The site on this target, an actinomycete flavodoxin family protein, poses a mixed chemical problem: a binder must cover nonpolar side chains on helices and loops, pair with the backbone of a strand, and accommodate nearby polar groups. All structures are computer models, and the binding effects are predicted from them rather than measured.

Target sequence: MPATSRISVVFYSSTGNLAAMAEAIGKGAAEQGAEVRLRIVPELAPPAAIAANPKWQAFVDEARYETATLDDLEWATGIALGSPTRFGLPAGQLKEFLDTTGGLWFQGKLADKVGTAFTSASTGHGGLESTILAMNNVLYHWGSLVLPSATASGT

Starting binder sequence: GSAISEFDDGQAEAFLRELEAMRDALPKNSRKYEYAEIYIKMFKNLYELFKENGIKSFAMDVQ

Predicted complex (target, then binder):
């Protein structure tokens, strides 16, 4: 029987933390019967910046994720967007990919997909909430299917 | 800087209970119910990664 849900996990990762998070998220979806695509967005930093950080360089050298395309967004019934937190915003690498979606959005091909966002921050830095809000704003403007907020009574 | 966790066990349980309440308010044969189940499993796996590997802080949100 065909899978009922198709989830694209689209993420940027510099040192591997977001990639590990994307894998955990994708595994969770797959365990619930979804088809899953894990897709990294392209790195944009200059080679000298990457080389100055051994964990960053190691991730660039070793990571073997397929690169995100607009077809991955169209294919999906649900999209998870992931980025490290950078000054309270998602990384520019993710935003650059998101900037390419205008045509798909105009055609109505991003509407009515479920969406979620995930992020992390390095030690001593806040901004997780604003980074999530920024990614949620993209999902909202795409016309994402909204699940009702349900809380225990009295919250 | 120092390591900061955005979730302790109480906050993770509270968020999971909110996700489960959202799922339980949906018709069980609906597409939205199925996605709520998926979100619950995504969060559980993400929280286990946080606990096992010492990720400094993370956030996840559902729409």

The 63-residue binder lays its second helix across the target and pairs its second strand with the target's. Each candidate is made from, and compared with, the best design so far, called the template. Swaps are always in the binder, and three-letter names denote target residues unless marked otherwise.

## Candidate 1

Annotation for alanine 21 to glutamate, methionine 22 to arginine, isoleucine 38 to aspartate and methionine 60 to leucine: predicted to be strongly affinity-reducing. No reliable pose emerges. Charges replace side chains that rested on Leu147 and Pro148 (position 22) and Ala29 and Gln32 (position 38), where burying them is probably costly.

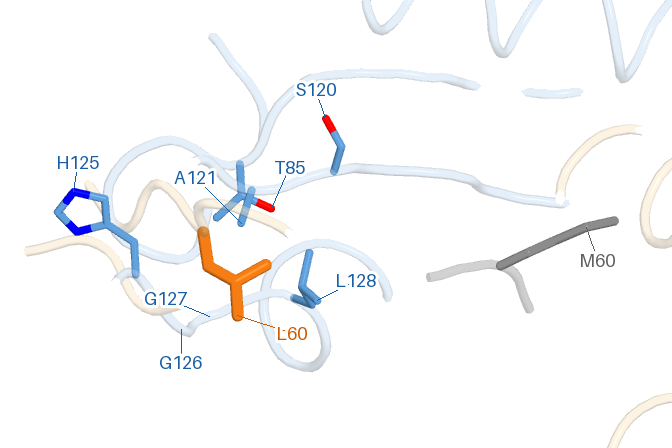
Methionine 60 to leucine, overlaid on the template's pose near Ser120, Ala121 and Leu128, with old side chains gray, new ones orange and target residues blue. These views use one predicted model apiece and draw its polar contacts as dashes; the discussion ignores those that don't recur across predictions.

## Candidate 2

The variant carrying asparagine 45 to tryptophan and phenylalanine 58 to asparagine is modelled as strongly destabilizing for binding. Tryptophan covers Ala24, Lys27 and Gly28 but loses the backbone hydrogen bond to Ala24, and the pose shifts. Position 58, turned polar, leaves Met21 and Leu128, perhaps giving up useful nonpolar bulk.

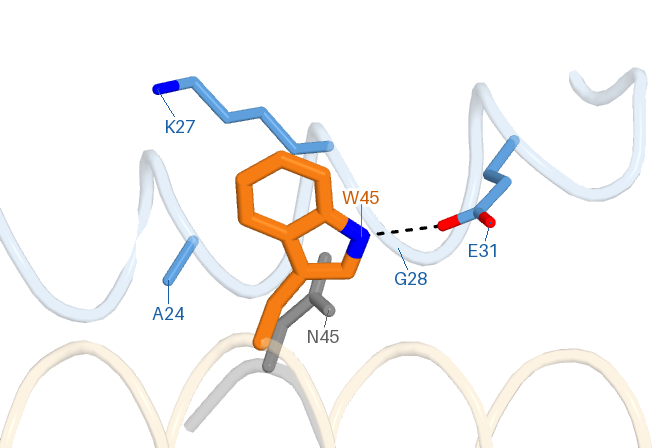
Asparagine 45 to tryptophan beside Ala24, Lys27, Gly28 and Glu31.

## Candidate 3

There is reason to expect that serine 2 to alanine with glutamate 18 to leucine makes binding neither stronger nor weaker. Both positions, in the first strand and first helix, at most graze the target before and after.

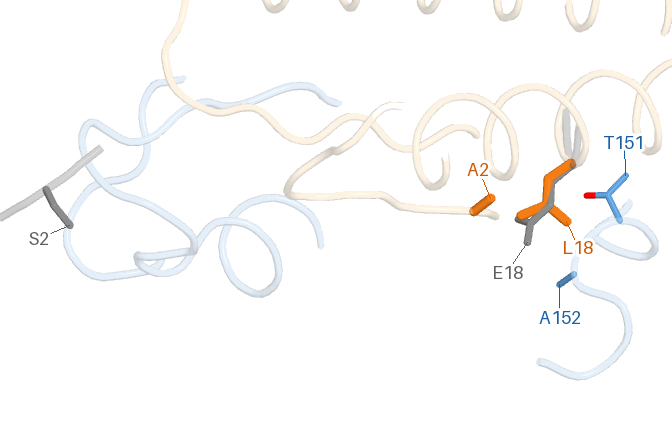
Serine 2 to alanine and glutamate 18 to leucine near Thr151 and Ala152, with the old binder overlaid on the new pose.

## Candidate 4

Methionine 22 to tryptophan with isoleucine 38 to tyrosine is predicted to reduce affinity. Tryptophan keeps Leu147 and Pro148, and tyrosine extends to Ser5, Ile7 and Ala34. However, the binder's Leu26 and Lys32 lose contacts along the Leu145 to Pro148 loop, suggesting that the added bulk unseats them.

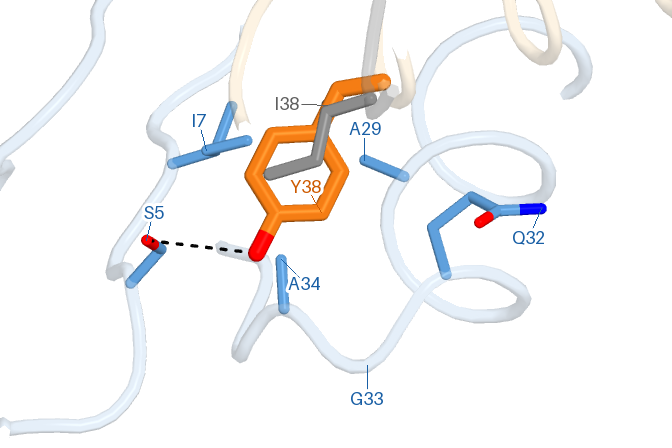
Isoleucine 38 to tyrosine among Ser5, Ile7, Ala29 and Gln32.

## Candidate 5

For glutamate 18 to alanine, lysine 41 to threonine, leucine 49 to phenylalanine and phenylalanine 58 to arginine, the computed verdict is strongly destabilizing. The model finds no dependable pose. Crowding at Ala20 and Met21 by position 49, or a new charge at 58, could be responsible.

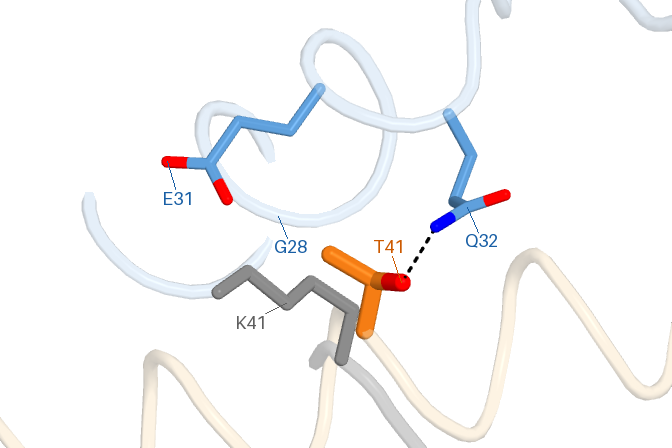
Lysine 41 to threonine beside Gly28, Glu31 and Gln32.

## Candidate 6

Glutamate 34 to glutamine, tyrosine 35 to leucine, asparagine 45 to glycine and glutamine 63 to proline are together expected to weaken binding. Leucine retains Val114 but forfeits Ser5, Ile7 and the hydrogen bond to Thr77, while glycine drops the bonds to Ala24 and Glu31. Proline's new contacts with Leu139 and Tyr140 apparently fail to compensate.

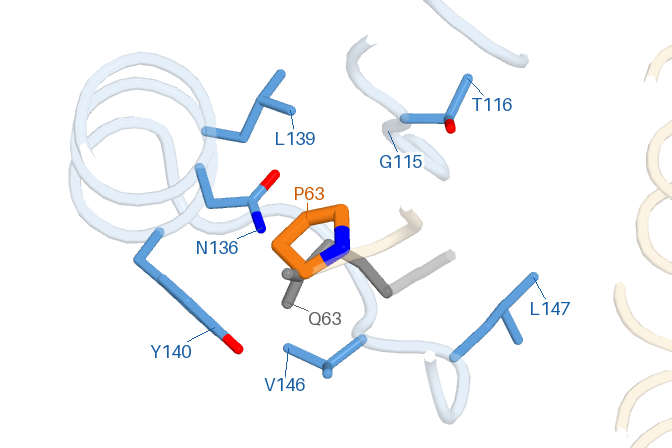
Glutamine 63 to proline near Gly115, Asn136, Leu139 and Tyr140.

## Candidate 7

Annotation for lysine 32 to leucine, serine 57 to glycine, alanine 59 to leucine and aspartate 61 to threonine: predicted to be affinity-neutral. Position 32 keeps only Leu147, while 59 gains Leu128. The strand still pairs with Ala117, Thr119 and Ala121, and these backbone bonds may explain the tolerance.

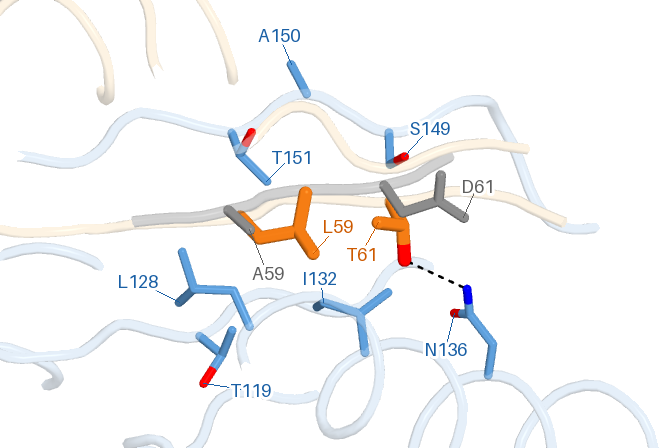
Aspartate 61 to threonine and alanine 59 to leucine near Thr119, Leu128, Ile132 and Asn136.

## Candidate 8

The variant with lysine 32 to methionine and lysine 41 to serine is modelled as stabilizing for binding. Methionine keeps Leu145 and Leu147 without bringing a charge to them, although the bond to Val146 goes. Serine trades a salt bridge with Glu31 for hydrogen bonds to that residue and the Gly28 backbone, plausibly suiting the close approach of the helices. Both swaps enter the template.

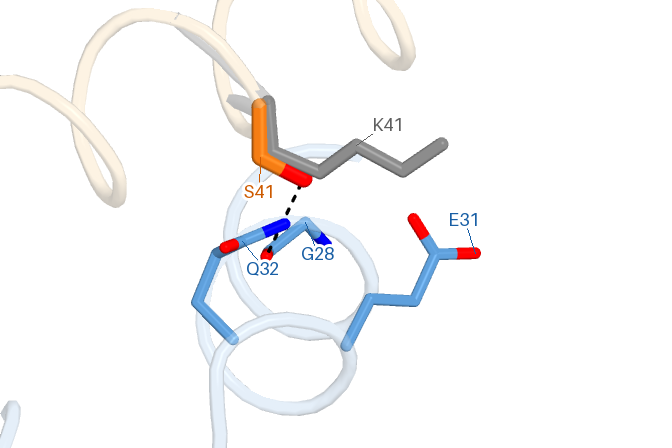
Lysine 41 to serine beside Gly28, Glu31 and Gln32.

## Candidate 9

There is reason to expect much weaker binding from isoleucine 38 to glutamine, serine 41 to phenylalanine, leucine 46 to isoleucine and glutamine 63 to leucine. Position 38 abandons Ala29 and Gln32 for a bond to Ser5, and 41 loses its hydrogen bonds. These losses seem to outweigh added packing on Ile25 (position 46) and on Leu139 and Tyr140 (position 63).

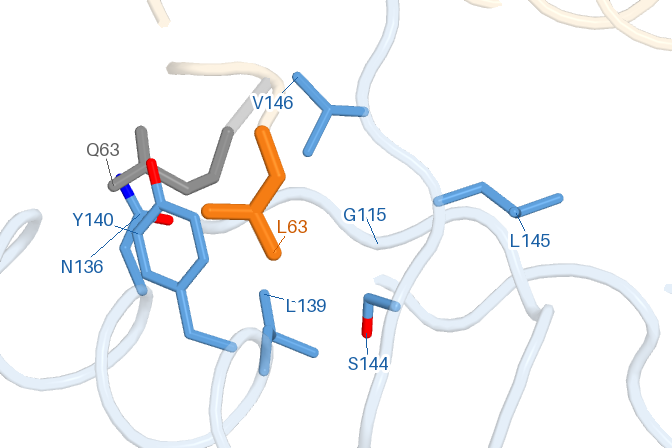
Glutamine 63 to leucine near Asn136, Leu139, Tyr140 and Val146.

## Candidate 10

Serine 5 to threonine with asparagine 45 to tyrosine is predicted to be affinity-neutral. Threonine reaches Leu128, and tyrosine spreads over Lys27 and Glu31 while keeping the hydrogen bond to the latter. The binder's Ser41 loses its own bond to Glu31, possibly offsetting the gain.

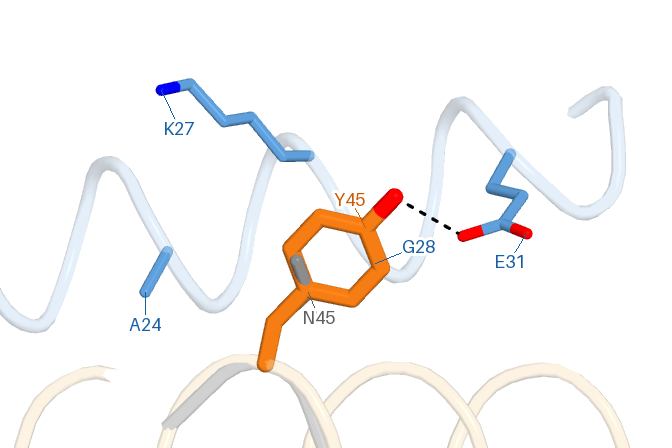
Asparagine 45 to tyrosine over Ala24, Lys27, Gly28 and Glu31.

## Candidate 11

For asparagine 45 to tyrosine, serine 57 to asparagine, phenylalanine 58 to methionine and aspartate 61 to serine, the computed verdict is stabilizing. Asparagine adds contact with Ala121, methionine settles on the previously grazed Met21, and serine gives up Ile132 but bonds to Asn136. Tyrosine repeats its contacts from the neutral candidate 10, so the gain may involve the swaps in and beside the strand. All four are carried forward.

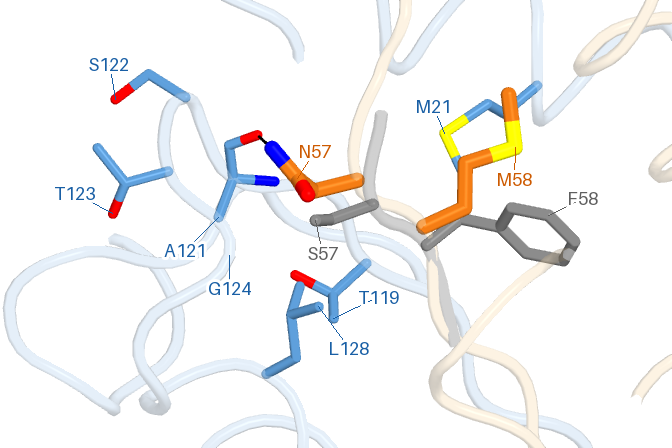
Serine 57 to asparagine and phenylalanine 58 to methionine near Met21, Thr119 and Ala121.

## Candidate 12

Tyrosine 39 to glutamate, methionine 58 to phenylalanine, alanine 59 to glycine and glutamine 63 to asparagine are expected to weaken binding. Glutamate bonds to Thr116 but uncovers Val114 and Leu147, glycine releases Leu128 and Ile132, and asparagine leaves Leu139. Lost nonpolar cover is a likely cause.

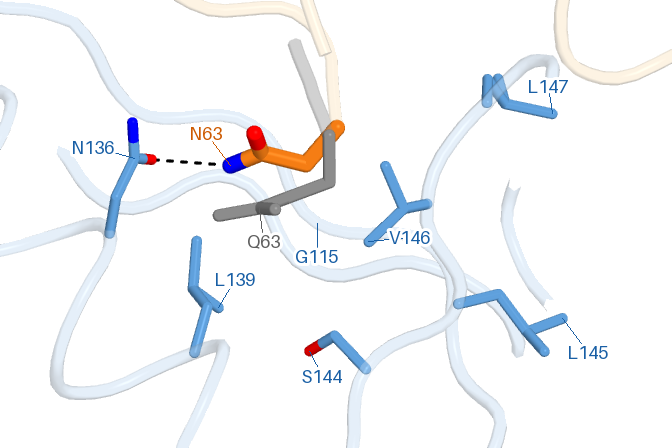
Glutamine 63 to asparagine near Gly115, Asn136, Leu139 and Leu147.

## Candidate 13

Annotation for glutamate 34 to isoleucine, methionine 42 to glutamine, asparagine 57 to leucine and alanine 59 to asparagine: predicted to be strongly affinity-reducing. No convincing complex forms in the model. Polar groups replace side chains that lay on Ile25 (position 42) and Leu128 and Ile132 (position 59), while isoleucine cannot supply glutamate's bonds to Thr4 and Ser5.

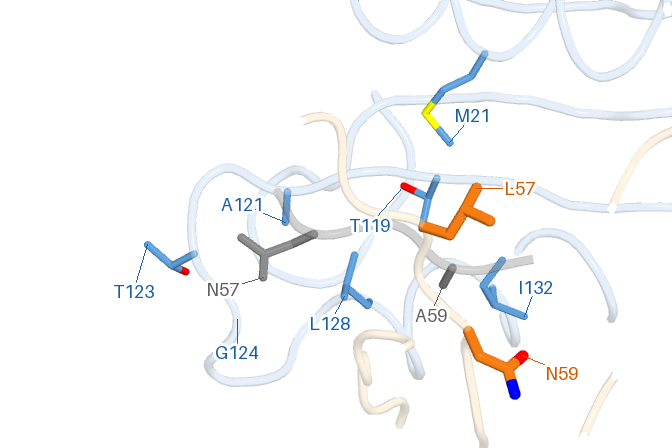
Asparagine 57 to leucine and alanine 59 to asparagine, overlaid on the template's pose near Ala121, Leu128 and Ile132.

## Candidate 14

The variant with tyrosine 35 to histidine, isoleucine 38 to valine, methionine 42 to lysine and isoleucine 55 to asparagine is modelled as strongly destabilizing for binding. Its pose is unresolved. A charge facing Ile25 is a plausible cause, as is weaker packing on Val114, Ala29 and Met21 by positions 35, 38 and 55.

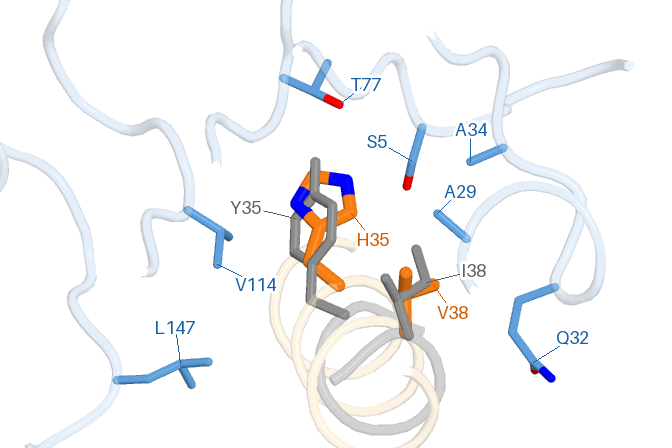
Tyrosine 35 to histidine and isoleucine 38 to valine near Ala29, Gln32, Thr77 and Val114.

## Candidate 15

There is reason to expect that glutamate 34 to arginine, serine 41 to lysine, isoleucine 55 to glutamate and methionine 58 to tyrosine make binding much weaker. Lysine restores the Glu31 salt bridge but loses the Gly28 backbone bond. Position 34 stops bonding to Thr4 and Ser5, 55 leaves Asn17 and Met21, and the pose shifts.

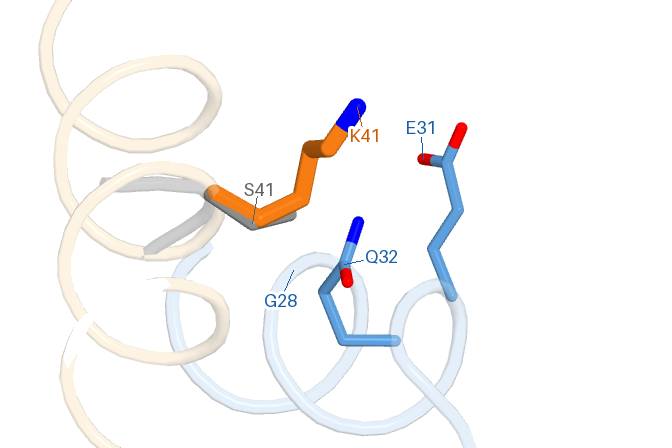
Serine 41 to lysine beside Gly28, Glu31 and Gln32.

## Candidate 16

Isoleucine 38 to tyrosine with tyrosine 39 to histidine is predicted to reduce affinity. Tyrosine again extends to Ser5 and Ala34, while histidine exchanges packing on Val114 and Leu147 for a bond to the Gly115 backbone. The new hydrogen bond may be poor payment for that nonpolar cover.

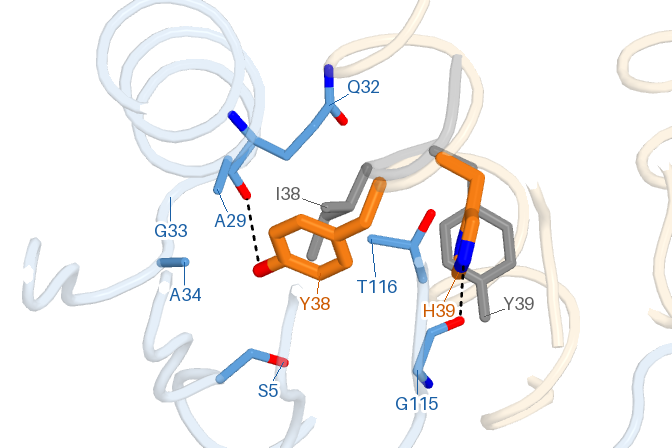
Isoleucine 38 to tyrosine and tyrosine 39 to histidine near Ala29, Gln32, Gly115 and Thr116.

## Candidate 17

For methionine 22 to phenylalanine with glutamate 34 to aspartate, the computed verdict is destabilizing. Phenylalanine adds Pro148 to its Leu147 contact, but aspartate, probably too short, no longer reaches Thr4 or Ser5.

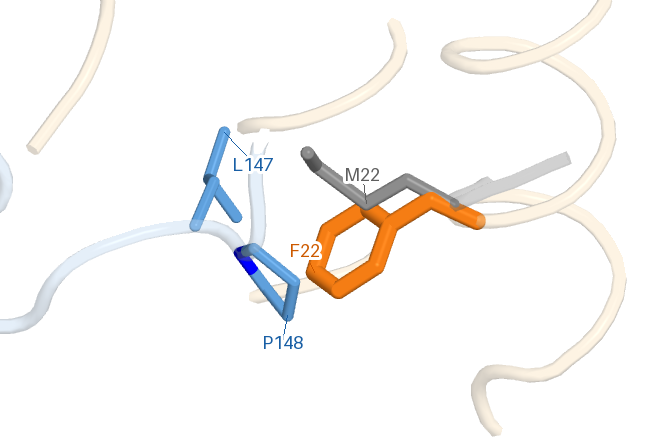
Methionine 22 to phenylalanine beside Leu147 and Pro148.

## Candidate 18

Alanine 3 to methionine with glutamine 63 to asparagine is expected to strengthen binding. Methionine reaches from the first strand to Glu129 and Ile132, where alanine made no lasting contact. Asparagine keeps its backbone pairing with Gly115 and bonds to Tyr140 instead of Asn136. It also appeared in the unfavorable candidate 12, so its own share is uncertain. Both swaps join the template.

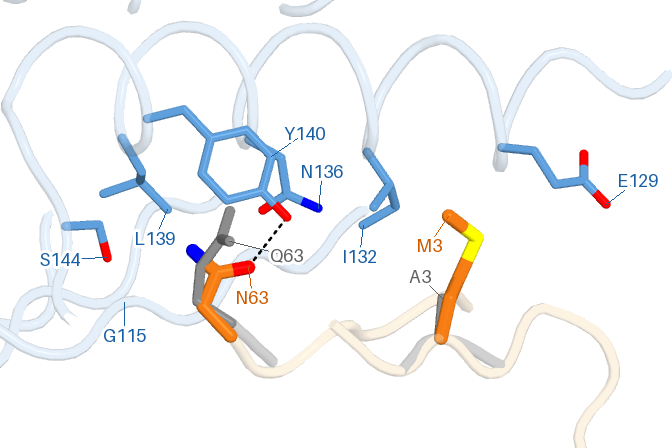
Glutamine 63 to asparagine and alanine 3 to methionine near Gly115, Glu129, Ile132 and Tyr140.

## Candidate 19

Annotation for serine 2 to leucine and glutamate 37 to lysine: predicted to be affinity-reducing. Position 2 stays out of steady contact, lysine loosens the packing on Gln32, and the binder's Glu34 loses its bond to Ser5. These small changes explain the result only partly.

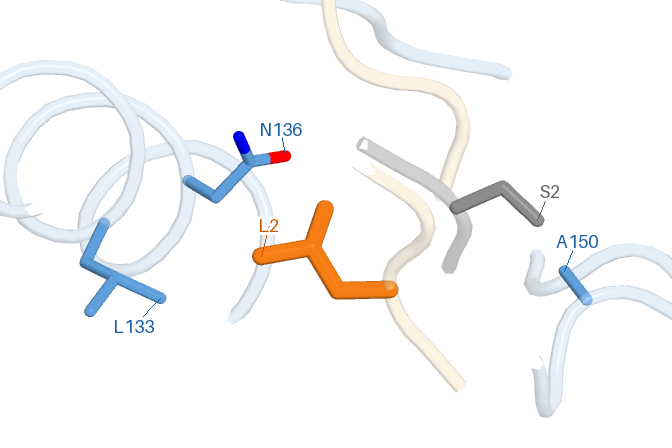
Serine 2 to leucine near Leu133, Asn136 and Ala150, with the old binder overlaid on the new pose.

## What the target wants

Candidate 18 is the best design overall, with a confidently modelled interface and far better predicted binding than the starting binder.

Final binder sequence: GSMISEFDDGQAEAFLRELEAMRDALPKNSRMYEYAEIYISMFKYLYELFKENGIKNMAMSVN

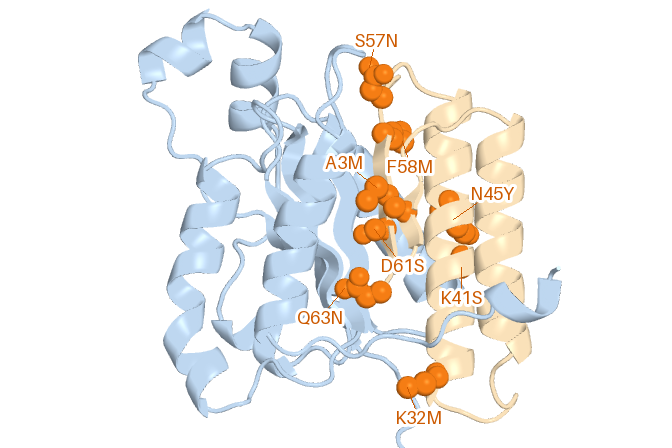
The final complex, target pale blue and binder pale orange, with side chains that differ from the start as orange spheres.

Because swaps came in groups, preferences at single positions are inferences. The predictions favor a largely nonpolar second helix: the binder's Met32, Tyr35 and Tyr39 over the target's Leu147 and Val114, its Ile38 on Ala29, and its Met42, Leu46 and Leu49 along Ile25 and Met21. The binder's Ile55 and Met58 also cover Met21, its Met22 meets Leu147, and its Met3 reaches Ile132.

Among polar contacts, the predictions favor serine at 41 against Gly28, glutamate at 34 to reach Ser5, and backbone pairing from positions 57, 59, 61 and 63 to Ala121, Thr119, Ala117 and Gly115. Tyrosine at 45 is accommodated beside Glu31. They disfavor polar or charged replacements at 38, 39, 42 and 55, aromatic rings at 22, 38 and 41, and added contacts that come at the expense of existing packing.